# Designing a minibinder against a PilZ domain-containing protein

The target is a PilZ domain-containing protein from Acidobacteriota.

Target sequence: MEEPSVQNRRHPRYLADLEVIIYRQEDAIRAHIAQISRGGCLIFPPLPDPAASQLKMSFRLGEDLPYTNCKGEVAYSINDRGTGVVFTEISRYNQDLITDYFERRLAAQKQPGA

Starting binder sequence: HLNLDGFSEEDKAAFREVLQEAIEKDMTLEEFIDKLVDVLDFSQILIIGKAISSEEEFERLKAENQ

Predicted structure:
């Protein structure tokens, strides 16, 4: 059994086009998720003043799905790449929802006409 | 200190390769992280960023791995 800190295994990243509300200590920012995995997301354009720190995030995978509310931490912010955020508090249900949603979309793209 | 115990052998090798390039080219920490983003996951970058929180720490890491 591996300890939680040794679960730094790579998760598949999916291209995304999701609006997200980022809540920081002093403000709330409407931002855009350009890539997402069960372990984190890439925000592009990058967040302003990304020093930091913990974030709360609210987004939907689709209009008919519940909001995912989670916490994250900024891992990097680079102008040409965006702001990378690790999910630090997210339910397993929401992590599974991300994987299932995007895997189904990828499967549908490879078999058009279904 | 930097702890890669949770990284796969492939990911450790990728890290070492980028670190070796950083030493050869005398990269800044930002340049190093920019290269790592292409080969590592968000959580791995966070671990590295917490362990190497300054240019001074990064210069020490480079010196220790020559």
């Amino acid at each position: 059994m591996e300890e939680p800190s040794v679960q730094n295994r790579r998760h598949p990243r999916y291209l995304a086009d999701l609006e997200v509300i980022i809540y920081r200590q002093e403000d709330a920012i409407r931002a855009h998720i350009a890539q997402i995995s069960r372990g984190g997301c890439l925000i592009f354009p990058p967040l302003p003043d990304p020093a930091a720190s913990q974030l709360k995030m609210s987004f939907r995978l689709g209009e008919d799905l519940p909001y995912t509310n989670c916490k994250g931490e900024v891992a990097y912010s680079i102008n040409d790449r965006g702001t990378g955020v690790v999910f630090t508090e997210i339910s397993r249900y929401n992590q599974d929802l991300i994987t299932d949603y995007f895997e189904r979309r990828l499967a549908a793209q490879k078999q058009p006409g279904a | 200190h930097l702890n890669l115990d949770g990284f796969s052998e492939e990911d450790k090798a990728a890290f070492r390769e980028v670190l070796q390039e950083a030493i050869e080219k005398d990269m800044t920490l930002e340049e190093f992280i920019d290269k790592l983003v292409d080969v590592l996951d968000f959580s791995q970058i966070l671990i590295i960023g917490k362990a190497i929180s300054s240019e001074e720490e990064f210069e020490r890491l480079k010196a220790e791995n020559q």

Every structure and outcome here comes from computation, not from experimental measurement.

## Round 1: Position 44

Changing Q to A at position 44, in the binder's third helix, is predicted to weaken binding. Neither side chain makes a steady contact with the target, so the contacts do not explain the loss. The starting design remains the parent, the design on which the next change is made.

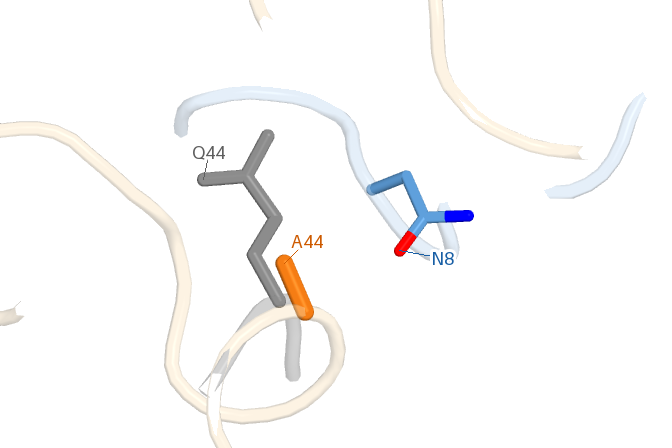
Q to A at position 44 near target N8, with the old side chain in gray, the new one in orange and the target in blue. Here and below, any dashes link polar atoms that lie close in one sampled model; the text counts only contacts that most of the models share.

## Round 2: Position 37

With V to A at position 37, in the second helix, predicted affinity rises sharply. Alanine keeps valine's packing against target Y76 and R81, and its backbone gains a hydrogen bond to target R13, although binder D34 stops packing against R81. The smaller side chain probably lets the helix settle closer to the target. This variant becomes the parent.

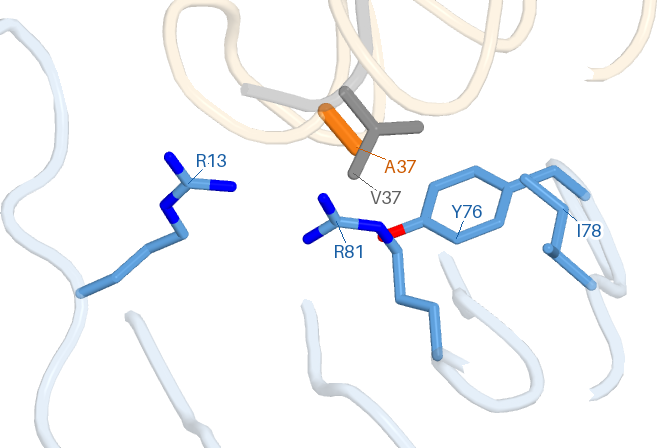
V to A at position 37, with target R13, Y76, I78 and R81.

## Round 3: Position 34

The calculation disfavors D to I at position 34, also in the second helix. Aspartate forms a salt bridge with target R81 and hydrogen-bonds to it through the backbone. Isoleucine keeps only the packing against target I78, and binder A37 loses touch with R81 too. A hydrophobic group seems a poor substitute for the charge that holds this arginine, and D34 stays.

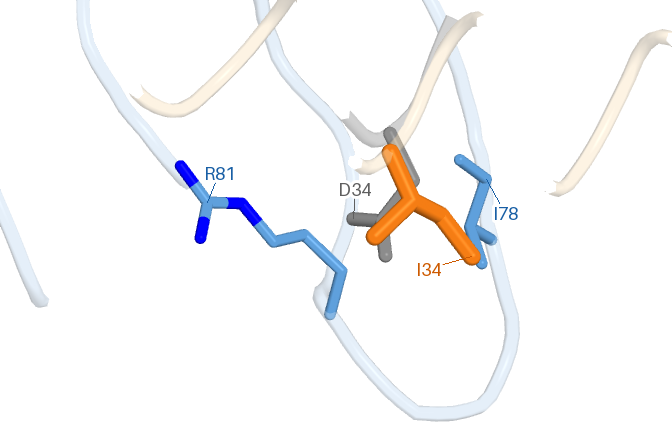
D to I at position 34, with target I78 and R81.

## Round 4: Position 42

Replacing F with L at position 42, early in the third helix, gives a far poorer predicted binder. The phenylalanine lies against target R13, G40, C41, L42, Y76 and G84, whereas leucine reaches only Q35 and C41. The binder shifts, and its L46 moves onto part of the vacated surface. Leucine apparently lacks the broad, flat shape that fills this site, so F42 is retained.

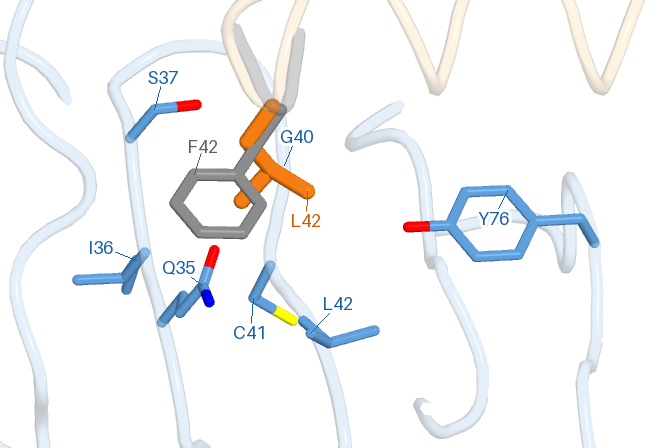
F to L at position 42, with the old binder laid onto the new pose, near target Q35, G40, C41, L42 and Y76.

## Round 5: Position 46

L to Q at position 46, in the third helix, leaves predicted affinity about the same. Glutamine still packs against target A75 and V86, and it trades leucine's packing on target E73 for a hydrogen bond. Binder D41 also gains a hydrogen bond to target S37. The site appears to accept a polar tip, but the parent keeps leucine.

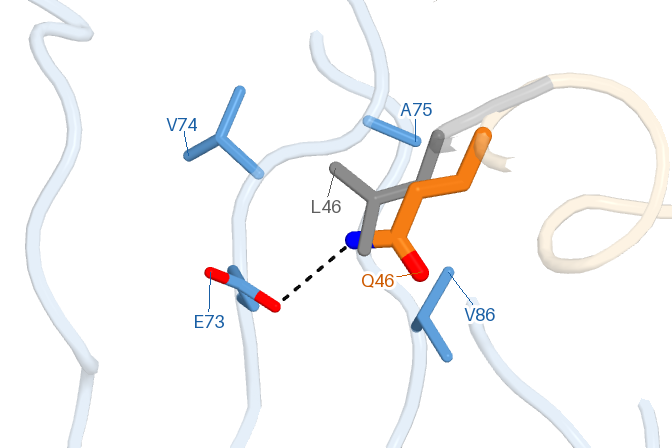
L to Q at position 46, with target E73, V74, A75 and V86.

## Round 6: Position 49

The calculation is indifferent to G to Q at position 49, farther along the third helix. Glycine has no steady contact, while glutamine reaches the backbone of target A75 with a hydrogen bond. Such a bond may only replace one made with water. The change is not carried forward.

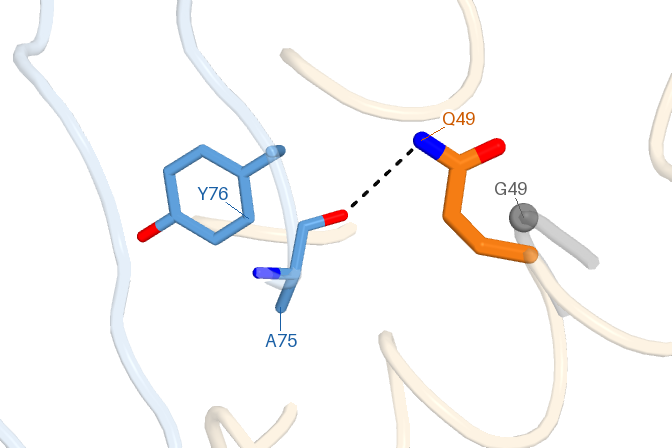
G to Q at position 49, with target A75 and Y76.

## Round 7: Position 46

L to F at position 46 makes little difference to predicted binding. The ring packs against target E73, A75 and V86, just as leucine does. Binder D41 gains a hydrogen bond to target S37, while binder S43 loses its contact with V86. Three quite different side chains perform alike here, suggesting a permissive patch. L46 stays.

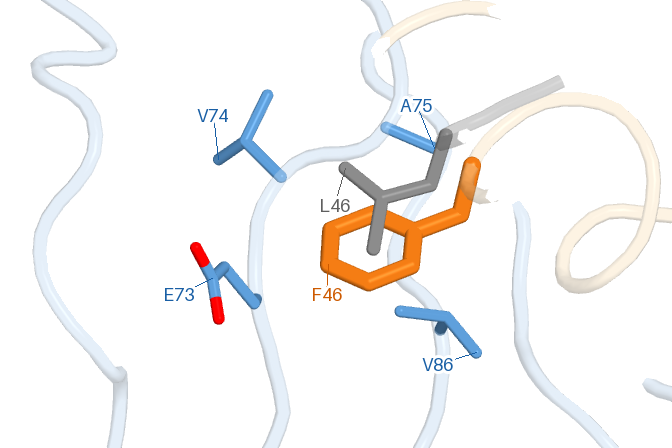
L to F at position 46, with target E73, V74, A75 and V86.

## Round 8: Position 41

Changing D to S at position 41, in the loop before the third helix, is predicted to strengthen binding. In the parent, aspartate only grazes target R10 and H11. Serine packs against H11, which also gains packing from binder D11 and hydrogen bonds from binder D11 and Q44. A small, neutral residue may leave the histidine room to settle among these partners. This variant is the new parent.

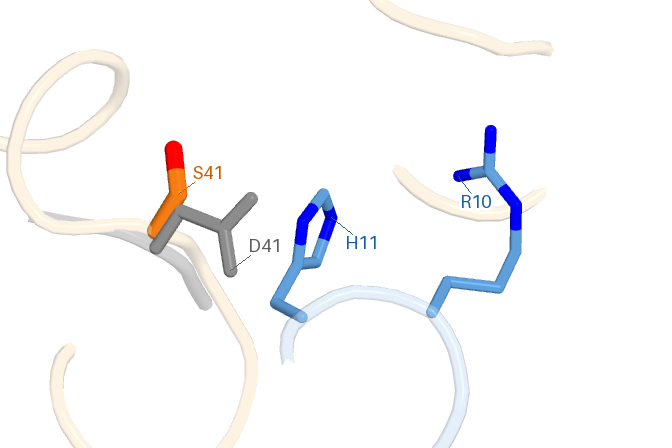
D to S at position 41, with target R10 and H11.

## Round 9: Position 43

S to W at position 43, in the third helix, is strongly disfavored by the calculation. Serine rests against target V86, but with tryptophan the binder cannot be placed reliably on the target. The large indole probably does not fit, though there are no dependable contacts to confirm this. Serine is kept.

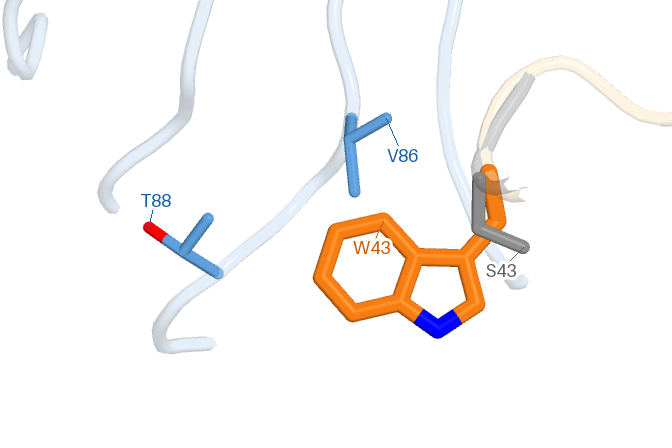
S to W at position 43, with the variant laid onto the parent's pose, near target V86 and T88.

## Round 10: Position 40

Predicted affinity falls with L to F at position 40, in the loop before the third helix. Leucine only brushes target H11 and R13, and the phenylalanine variant makes a backbone hydrogen bond to R13. However, binder D11 loses its salt bridge with target R10 and its contacts with H11. The ring may disturb this neighboring network, and the parent keeps L40.

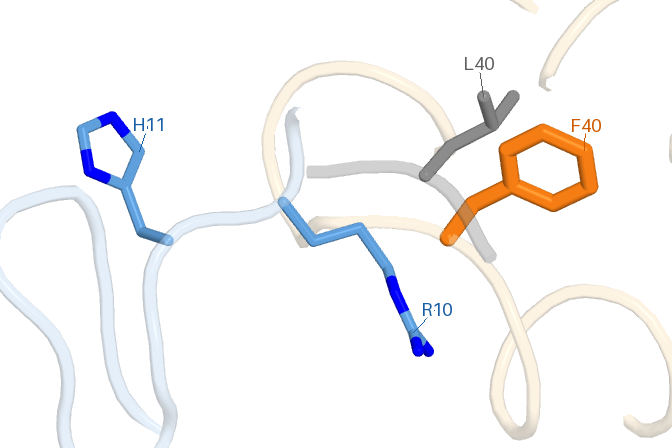
L to F at position 40, with target R10 and H11.

## Round 11: Position 44

Q to H at position 44 yields an equally good predicted binder, or nearly so. Glutamine's hydrogen bond to target H11 disappears, histidine finds no steady partner, and binder S43 slips off target V86. That hydrogen bond therefore seems dispensable. The parent is unchanged.

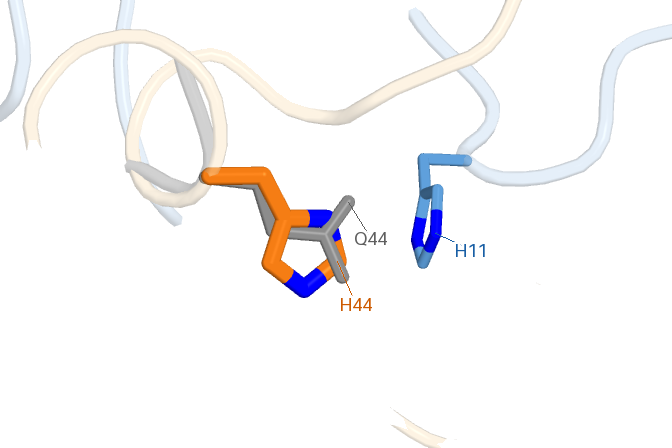
Q to H at position 44, with target H11.

## Round 12: Position 33

I to E at position 33, in the second helix, is predicted to weaken binding greatly. Isoleucine packs against target Y76 and I78, while the glutamate variant has no reliable binding orientation. Placing a charge against these largely nonpolar side chains is probably costly, and it may also upset the binder's own packing. I33 stays.

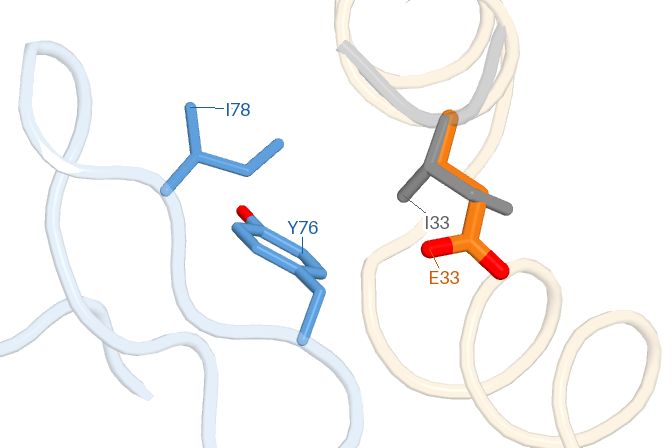
I to E at position 33, with the variant laid onto the parent's pose, near target Y76 and I78.

## Round 13: Position 30

With E to L at position 30, a turn earlier in that helix, predicted affinity falls steeply. Both side chains pack against target I78, so the contacts leave the drop unexplained. A hydrophobic neighbor does not guarantee that a more hydrophobic residue will help. Glutamate is retained.

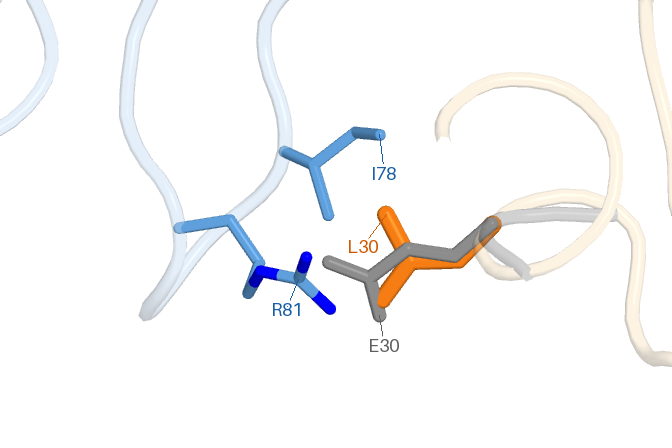
E to L at position 30, with the old binder laid onto the new pose, near target I78 and R81.

## Round 14: Position 45

The calculation favors I to V at position 45, in the third helix. Valine is one carbon smaller and packs against target Y76 just as isoleucine does. It may fit more comfortably beside the ring, although the contacts show no difference that accounts for the gain. This variant becomes the parent.

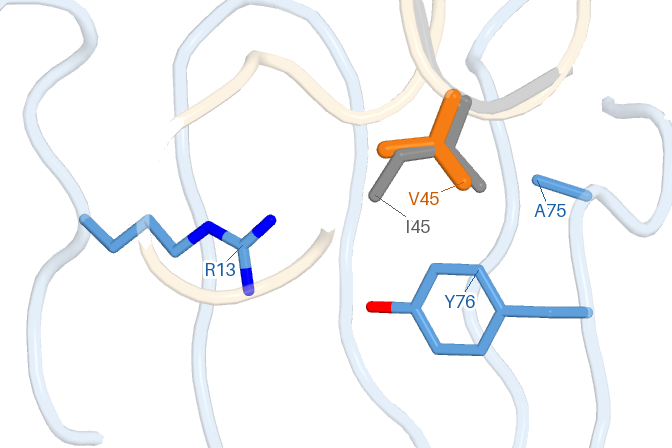
I to V at position 45, with target R13, A75 and Y76.

## Round 15: Position 10

E to Y at position 10, in the first helix, makes a poorer predicted binder. Glutamate lies against target R10, whereas tyrosine merely skims target N8. Binder D11 loses its salt bridge with R10 and its hydrogen bond to target H11, and binder E30 leaves target I78. The paired acids may help hold this basic loop of the target in place, and E10 stays.

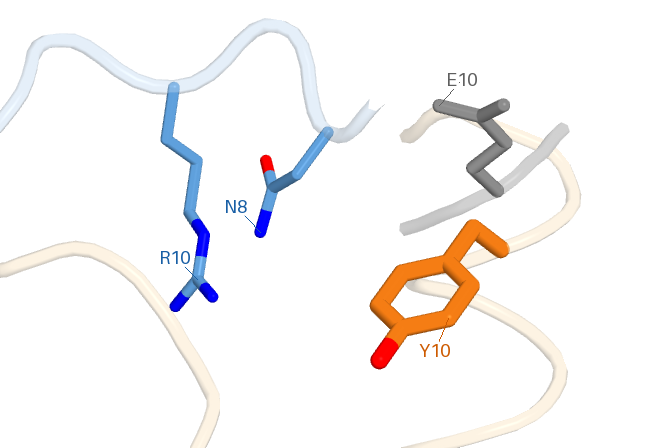
E to Y at position 10, with target N8 and R10.

## Round 16: Position 42

F to Y at position 42 is predicted to weaken binding. Tyrosine keeps all of phenylalanine's packing partners, adds target V86 and hydrogen-bonds to the backbone of target L42. Binder D11 also gains packing against target R10. The added contacts do not explain the loss, but burying the hydroxyl may cost more than its bond returns. Phenylalanine is kept.

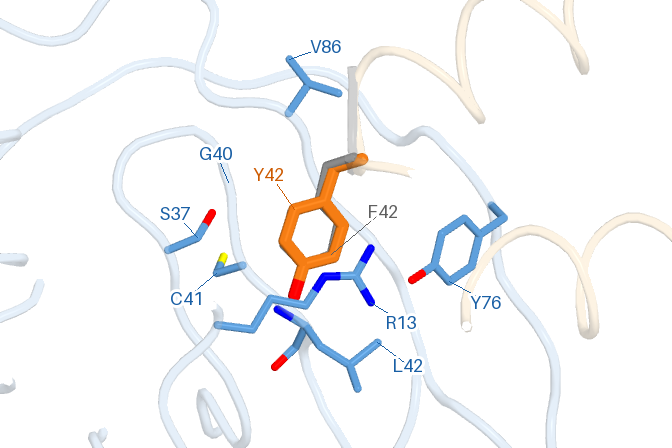
F to Y at position 42, with target R13, G40, C41, L42, Y76 and V86.

## The final design

The best design carries V to A at position 37, D to S at position 41 and I to V at position 45. It is a far better predicted binder than the starting design, and its interface is modelled with confidence.

Final binder sequence: HLNLDGFSEEDKAAFREVLQEAIEKDMTLEEFIDKLADVLSFSQVLIIGKAISSEEEFERLKAENQ

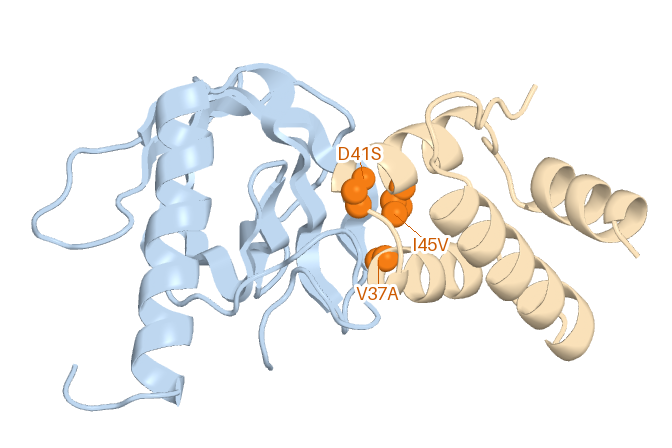
The whole final complex, with the target in pale blue, the binder in pale orange and the changed side chains as orange spheres.

## What this target wants from a binder

The predictions favor phenylalanine at binder position 42, covering target R13, G40, C41, L42, Y76 and G84. Neither leucine nor tyrosine matches it. Around target Y76 they favor nonpolar side chains of modest size: isoleucine at 33, alanine at 37 and valine at 45. Serine is the preferred choice among those tried at 41 and 43, beside target H11 and V86 respectively.

Charged residues surround this center. The calculation prefers aspartate at 34, paired with target R81, and glutamate at 10 and 30. Binder D11, D38 and K50 form modelled salt bridges with target R10, R81 and E73 respectively, but these positions were not varied. Position 46 accepts leucine, glutamine or phenylalanine, position 49 accepts glycine or glutamine, and position 44 tolerates histidine.

The predictions argue against a charge at 33, large rings at 40 and 43, alanine at 44, and hydrophobic or aromatic replacements for the acids at 10, 30 and 34. An extra hydrogen bond does not reliably help, and every favored change makes a side chain smaller while keeping it against the target.